Side-chain changes in a nanobody against ATG12

The target is the ubiquitin-like protein ATG12 from Triparma laevis: MSEAASSSTPPAPPPNPPDPKVKIYLMPVGSAPILKRSKFKVSASSPWSQLVMFVRKQLALAPDASLHLYLGSAFSPNMDEQVGGLSECFRVGEELQVQYSIQEAWG

The starting binder is a nanobody (VHH) of 119 residues: EVQLLESGGGLVQPGGSLRLSCAASGRTDDIYSMAWFRQAPGKERELVSEIDVINPPTYADSVKGRFTISRDNSKNTLYLQMNSLKPEDTAVYYCNAEVSGRRSTRDYWGQGTLVTVSS

The site centres on target strands that present K21, K23, K39 and K41. Alongside these lysines, target F40 and V42 join Q50, L51 and F54 of a helix to make a largely nonpolar patch, and target loops add R37, S46, E94 and E95. All structures and outcomes here come from a predictive model, and none has been measured. Numbering is sequential along each chain and follows no antibody scheme.

In the starting binder, CDR1 pairs D30 with target K39 and sets Y32 among the lysines. CDR2 puts V53 and I54 on the nonpolar patch, while its E50 and D52 form salt bridges to target K41 and K21, respectively. CDR3 uses E98, S100 and T105 to reach the target's lysines and its E94 and E95. Each mutant is made from the incumbent, the best design so far, and judged against it.

According to the structural model, S104T leaves binding to the target essentially unaffected. Binder S104, in CDR3, only grazes target E94, and threonine's extra methyl group lets it rest against that residue. The closer contact brings no clear benefit, and the starting design remains the incumbent.

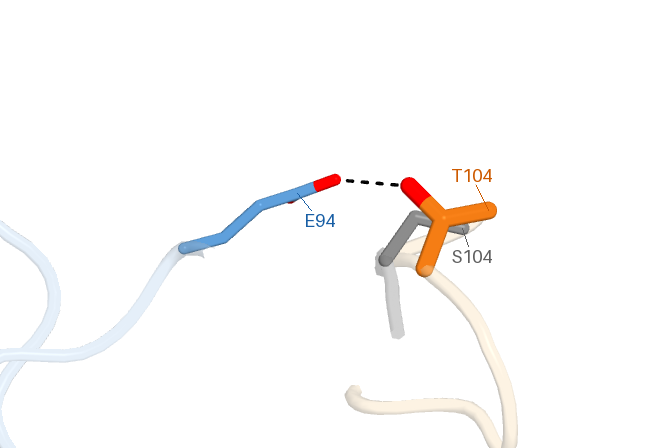
Binder change S104T beside target E94, with the old side chain in gray, the new one in orange and the target in blue. These views use one predicted model apiece and draw its polar contacts as dashes; some don't hold up in repeat predictions, and the text doesn't count them.

Carrying T28I, the binder is predicted to bind better than the incumbent. Position 28 lies in CDR1, and neither threonine nor isoleucine keeps a lasting contact with the target, so the contacts do not explain the gain. An effect on the loop's shape is possible. T28I is carried forward.

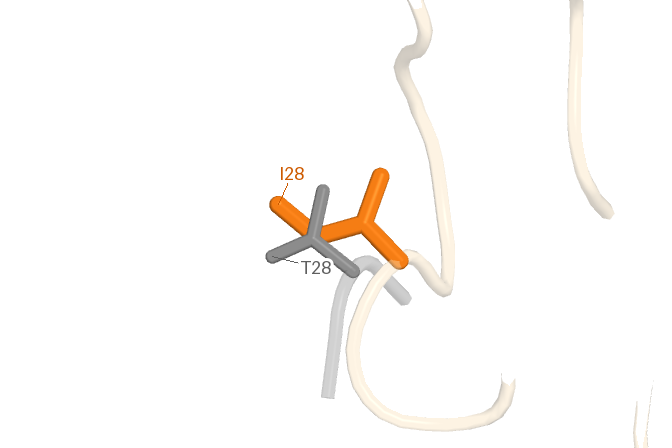
Binder change T28I, with no target residue near enough to be drawn.

Assessed with Y32L, the binder falls far below the incumbent in the prediction. The ring of binder Y32 lies against target K23, K39, F40 and K41, and its hydroxyl hydrogen-bonds to target E95. With leucine, the model cannot place the binder reliably. A flat ring suits the long carbon stems of lysines, and leucine offers neither that surface nor a polar tip, which probably explains the loss. Y32 stays.

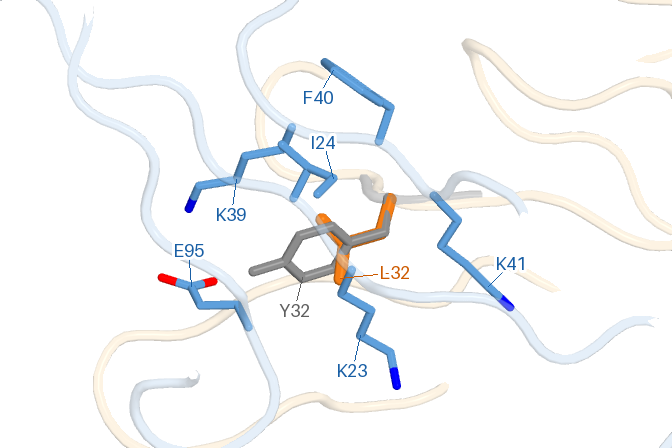
Binder change Y32L, laid onto the earlier design's pose, among target K23, K39, F40, K41 and E95.

My read on E98G is a probable large loss in predicted affinity. Binder E98, in CDR3, forms a salt bridge with target K41, and the glycine mutant has no well-defined position on the target. Glycine removes the carboxylate and also loosens the backbone, and either could contribute. The change is dropped.

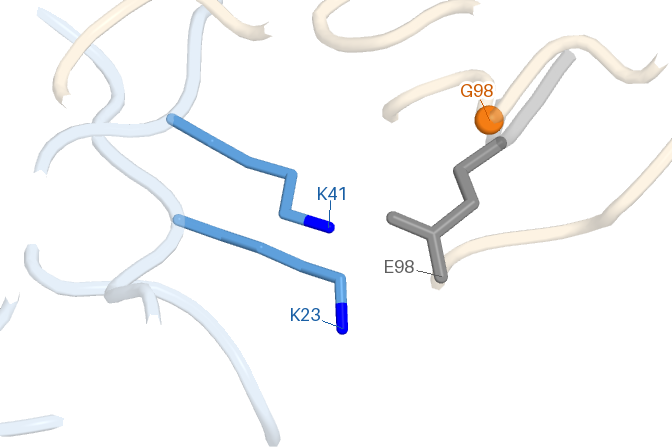
Binder change E98G, laid onto the earlier design's pose, near target K23 and K41.

According to the model, N55Y, S100T and R103K together sharply decrease binding. In CDR2, binder N55 hydrogen-bonds to target S46 and the backbone of target S43. In CDR3, binder S100 touches and hydrogen-bonds to target K39, while binder R103 has no regular partner. No dependable complex emerges for the mutant. A bulky tyrosine may fit poorly beside the target serines, but the damage cannot be assigned to any one change, and none is kept.

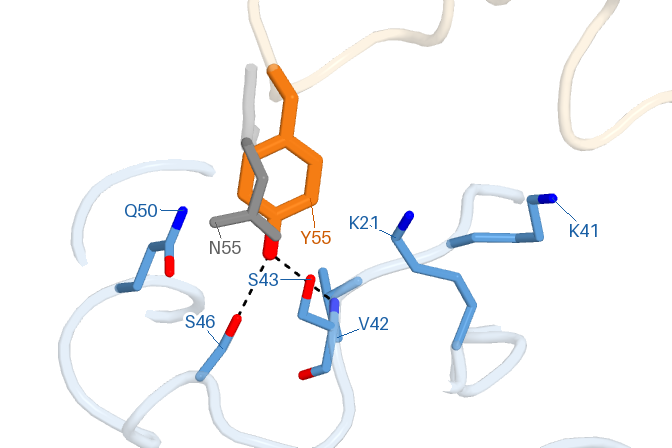
Binder change N55Y near target K21, V42, S43 and S46.

Carrying E98T, the binder is severely impaired in predicted binding relative to the incumbent. Threonine is too short and lacks the charge to replace the salt bridge from binder E98 to target K41, and the binder's placement again becomes uncertain. Since threonine does not loosen a backbone as glycine does, the missing carboxylate is the likelier cause of both losses. E98 stays.

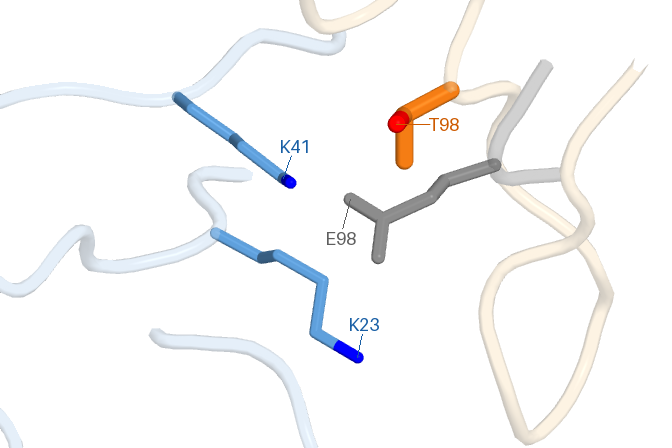
Binder change E98T near target K23 and K41.

Assessed with N55D, the binder is predicted to outperform the incumbent. Aspartate is close to asparagine in shape and preserves the hydrogen bond to the backbone of target S43. It gives up the bond to target S46, but adds a salt bridge to target K21, a hydrogen bond to the side chain of target S43 and contact with target V42. Elsewhere, binder S33 no longer rests against target K41. The gain plausibly comes from bringing a negative charge to a lysine without adding bulk. N55D joins the incumbent.

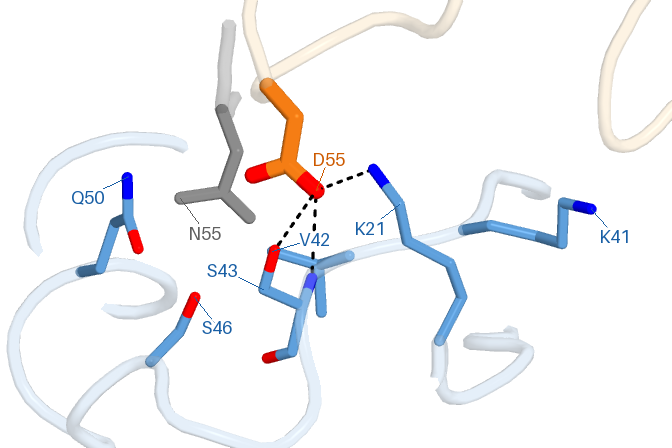
Binder change N55D with target K21, V42, S43 and S46.

I read V53T as a probable loss in modelled affinity. Binder V53, in CDR2, sits against target F40 and F54, whereas threonine keeps only F40. The binder shifts, so that its N73 loses a hydrogen bond to target R37, the backbone of its I31 gains one, and its Y32 and S33 meet target K41. Threonine replaces one of valine's methyl groups with a hydroxyl, which suggests that the target's phenylalanines prefer a nonpolar neighbour. The change is dropped.

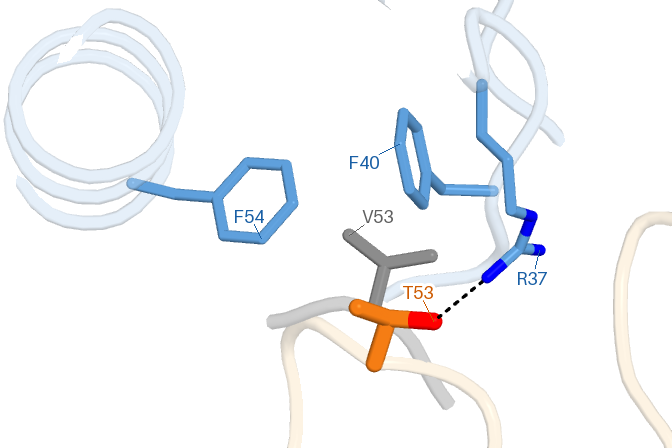
Binder change V53T, with the old binder laid onto the new pose, beside target R37, F40 and F54.

According to the structural model, Y32S, I54T and S104N together greatly decrease binding. They remove the ring of binder Y32 from the target lysines and put a smaller, polar residue where binder I54 meets target F40, V42, Q50 and F54. Binder S104 has only its faint contact with target E94 to lose. The model settles on no arrangement for this mutant. The changes at 32 and 54 are the natural suspects, though this result cannot separate them, and the incumbent stands.

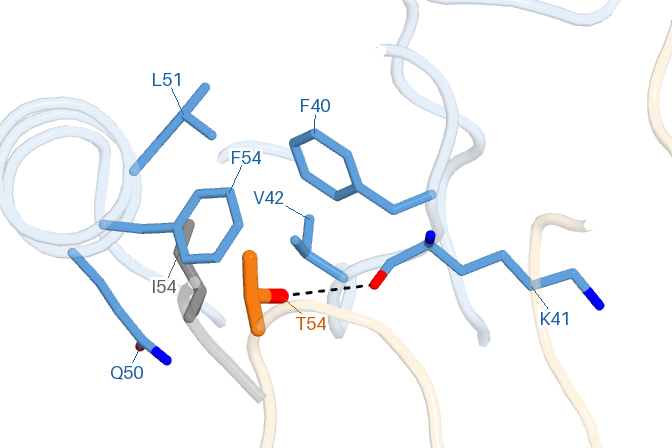
Binder change I54T near target F40, V42, Q50 and F54.

Carrying E50S, the binder is about level with the incumbent in predicted binding. Binder E50 loses its salt bridge to target K41, serine finds no partner, and binder Y32 comes into contact with that lysine. Binder E50 and E98 thus pair with the same target residue, yet only E50 appears dispensable, so seeing a salt bridge says little about its worth. With no gain, E50S is not adopted.

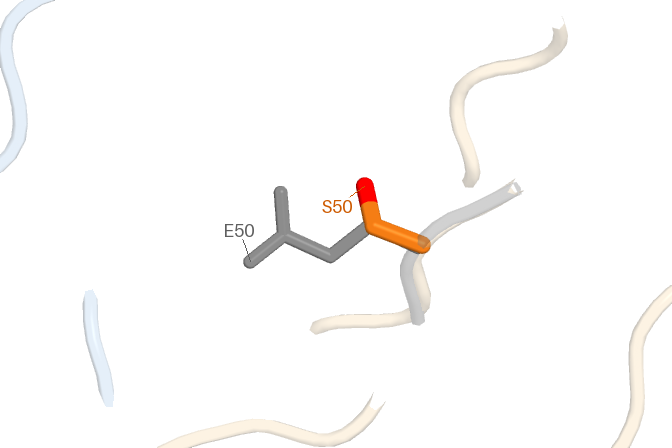
Binder change E50S, with the old binder laid onto the new pose and no target residue close enough to be drawn.

Assessed with D30K, I54K and D55T, the binder is expected to underperform the incumbent by a wide margin. The changes take away the salt bridges from binder D30 to target K39 and from binder D55 to target K21, and replace the isoleucine on the nonpolar patch with a charged residue. No trustworthy complex results. Repulsion from a lysine-rich surface is a reasonable inference, although each change's share is unknown. All are discarded.

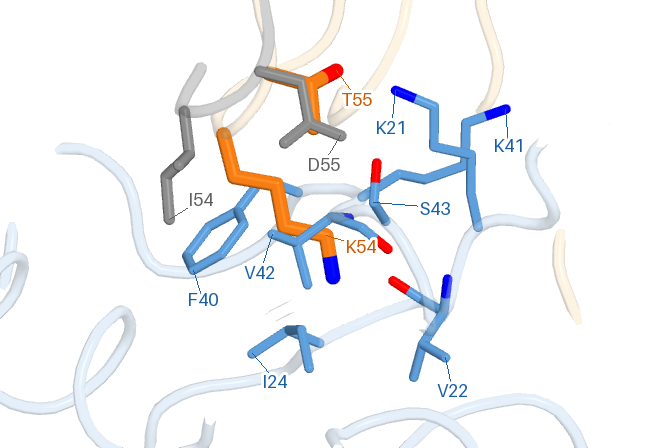
Binder changes I54K and D55T, laid onto the earlier design's pose, near target K21, F40, V42 and S43.

My read on Y32W is that predicted affinity probably falls. Tryptophan keeps the tyrosine's contacts with target K23, K39 and F40 and spreads onto target I24 and Y25, but it touches target E95 without hydrogen-bonding to it. The binder moves, and its S100 stops resting against target K39. The broader ring apparently does not make up for the lost bond and altered fit, so Y32 stays.

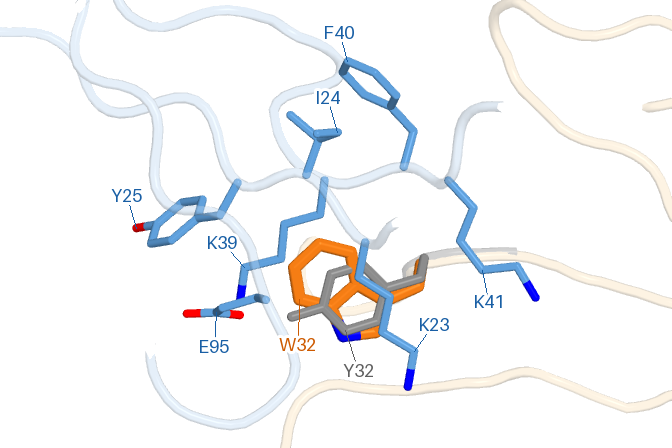
Binder change Y32W, with the old binder laid onto the new pose, among target K23, I24, Y25, K39, F40 and E95.

In the model, S33L, D52I and I54V together weaken binding severely. Binder S33 hydrogen-bonds to target K41 and binder D52 forms a salt bridge with target K21, roles that nonpolar side chains cannot fill. Valine at binder position 54 also offers less surface to the nonpolar patch. The mutant's position is unresolved, so lost polar pairing and poorer packing both remain possible causes. The incumbent is unchanged.

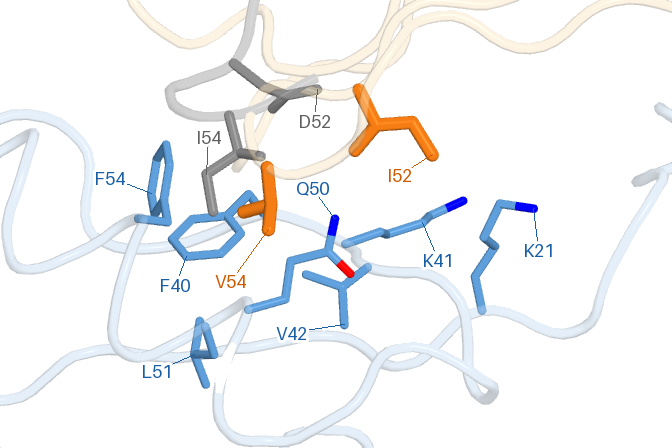
Binder changes I54V and D52I near target K21, F40, K41, V42 and F54.

Carrying D30N, I54L and T105D, the binder is predicted to bind less well than the incumbent. Binder N30 holds target K39 by a hydrogen bond in place of a salt bridge, and binder L54 meets the same target residues as isoleucine. In CDR3, binder D105 gains a salt bridge to target K23 but loses the hydrogen bonds that T105 makes with target E94. Aspartate may sit badly near that glutamate, or leucine may fit less snugly, but no change is isolated. The set is dropped.

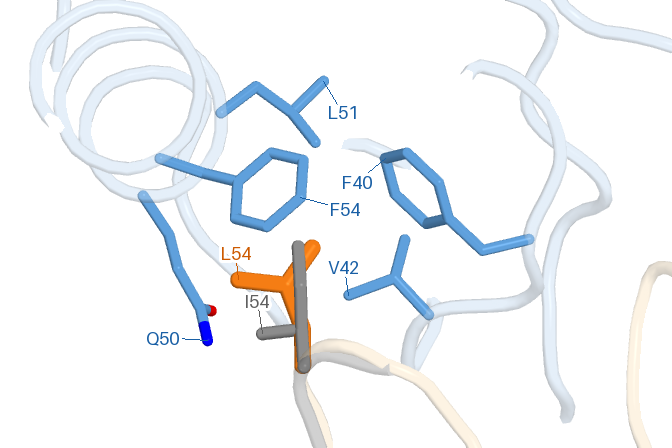
Binder change I54L with target F40, V42, Q50, L51 and F54.

Assessed with D30N, V53P and G101Y, the binder outperforms the incumbent in the prediction. Binder N30 again hydrogen-bonds to target K39. Binder P53 keeps contact with target F40 and F54 and also reaches target R37, while position 101 in CDR3 has no persistent contact as either glycine or tyrosine. Binder S104 gains a hydrogen bond to target E94 as binder T105 loses its backbone bond there, and binder N73 loses its bond to target R37.

Proline is nonpolar and may stiffen CDR2, which makes it an attractive explanation, but the credit belongs to the set. D30N appears in both a losing and a winning mutant, showing only that the charge at binder position 30 can be spared in this setting. All three changes are carried forward.

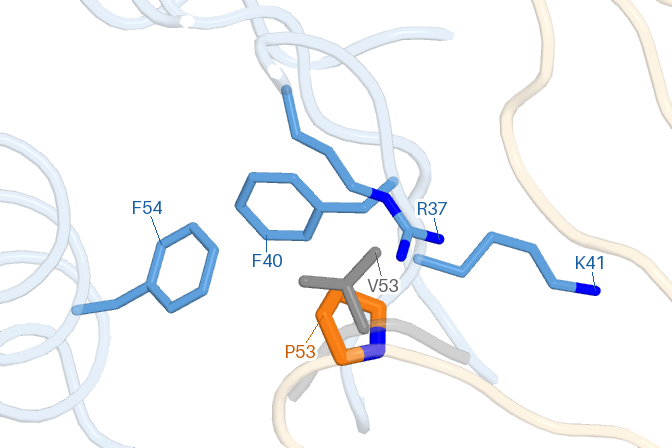
Binder change V53P with target R37, F40, K41 and F54.

I read T58N as probably making no real difference to computed affinity. This CDR2 position has no sustained contact with the target before or after, consistent with a neutral exchange of small polar residues. The incumbent keeps T58.

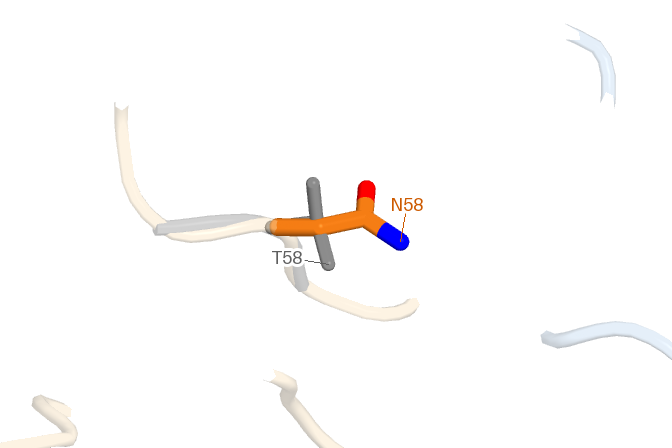
Binder change T58N, with the old binder laid onto the new pose and no target residue near enough to be drawn.

According to the structural model, R102G leaves binding about where it is. Neither residue at this CDR3 position engages the target consistently, though binder S104 loses its hydrogen bond to target E94. That bond seems to matter little, and shedding a positive charge here brings no evident reward despite the target's lysines. R102 stays.

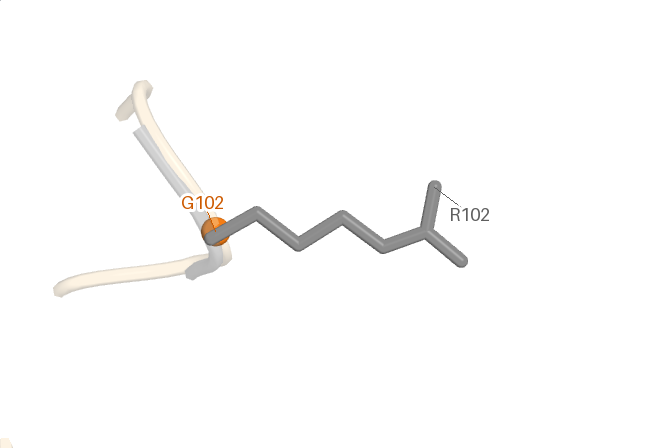
Binder change R102G, with no target residue close enough to be drawn.

Carrying I54Y, the binder is greatly impaired in predicted binding relative to the incumbent. Tyrosine retains the isoleucine's contacts with target F40, V42, Q50 and F54, reaches target L51, and hydrogen-bonds to target Q50 and the L51 backbone. The binder shifts, and its Y32 and S33 gain contacts with target K41 and its S100 with target E95, while its D55 no longer lies against target V42 and S43. The contacts alone do not explain so large a loss. The ring may be too big for the patch, pushing CDR2 out of its preferred seat. I54 stays.

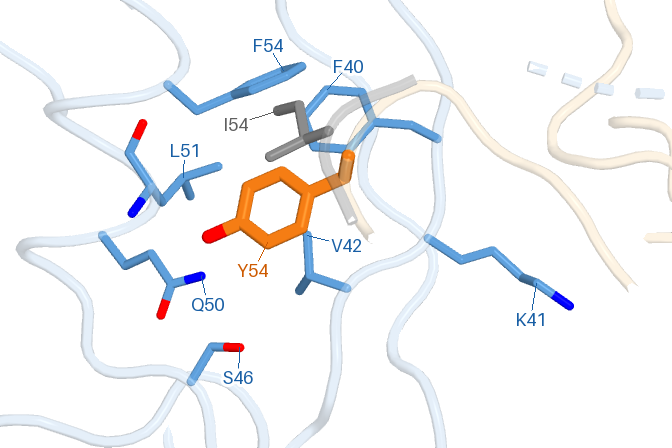
Binder change I54Y, with the old binder laid onto the new pose, beside target F40, V42, Q50, L51 and F54.

Assessed with Y32S alone, the binder is predicted to fall far short of the incumbent. Serine has a hydroxyl but lacks the ring that covers target K23, K39 and F40 and carries that hydroxyl out to target E95. The model finds no convincing placement. This change is therefore enough for a large loss without I54T or S104N, and it is dropped.

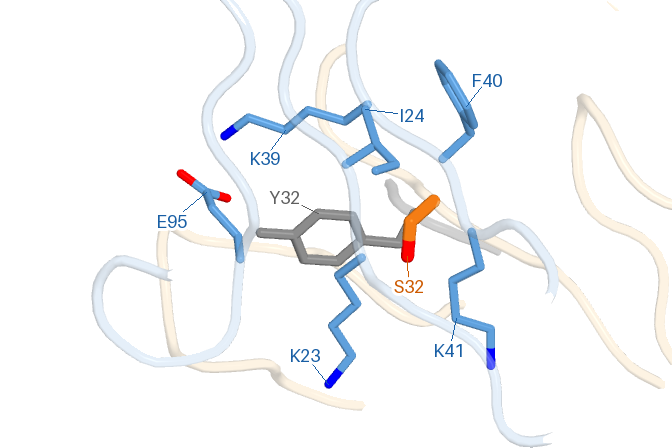
Binder change Y32S, laid onto the earlier design's pose, among target K23, K39, F40 and E95.

The best design overall carries T28I, D30N, V53P, N55D and G101Y. Its interface is modelled with confidence, and it is predicted to bind far better than the starting nanobody.

Its sequence is: EVQLLESGGGLVQPGGSLRLSCAASGRIDNIYSMAWFRQAPGKERELVSEIDPIDPPTYADSVKGRFTISRDNSKNTLYLQMNSLKPEDTAVYYCNAEVSYRRSTRDYWGQGTLVTVSS

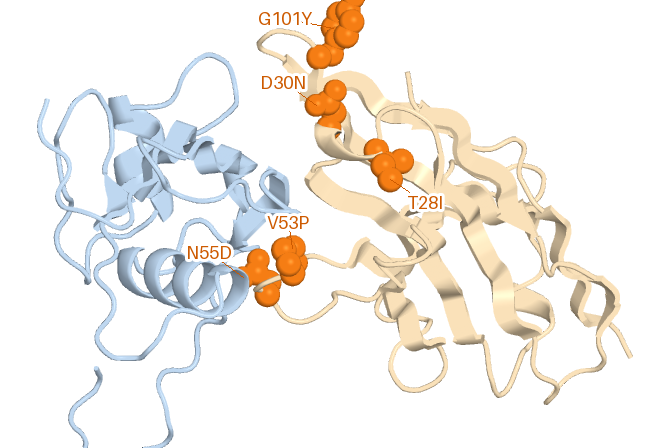
The whole final complex, with the target in pale blue, the binder in pale orange and the side chains that differ from the start as orange spheres.

The predictions favor a binder that meets the target's lysines with a tyrosine and well-placed acids. Binder position 32 wants tyrosine, with its ring against target K23, K39 and F40 and its hydroxyl on target E95. Binder position 98 wants glutamate facing target K41, and position 55 does best with aspartate beside target K21 and S43. Binder S33, D52, S100 and T105 are sensible to keep, though they are changed only in combinations. There is more freedom at binder positions 50, 58, 102 and 104, and position 30 can accept asparagine. Binder I28 is favored for no visible reason, and the separate worth of binder Y101 is unknown.

Over target F40, V42 and F54, the predictions favor compact nonpolar side chains: proline or valine at binder position 53 and isoleucine at 54. They argue against polar residues on that patch, against lysines facing the target's own, and against removing the ring at binder position 32 or the acid at 98. They also disfavor larger rings at binder positions 32 and 54, which touch more of the target but shift the binder and lower its predicted affinity.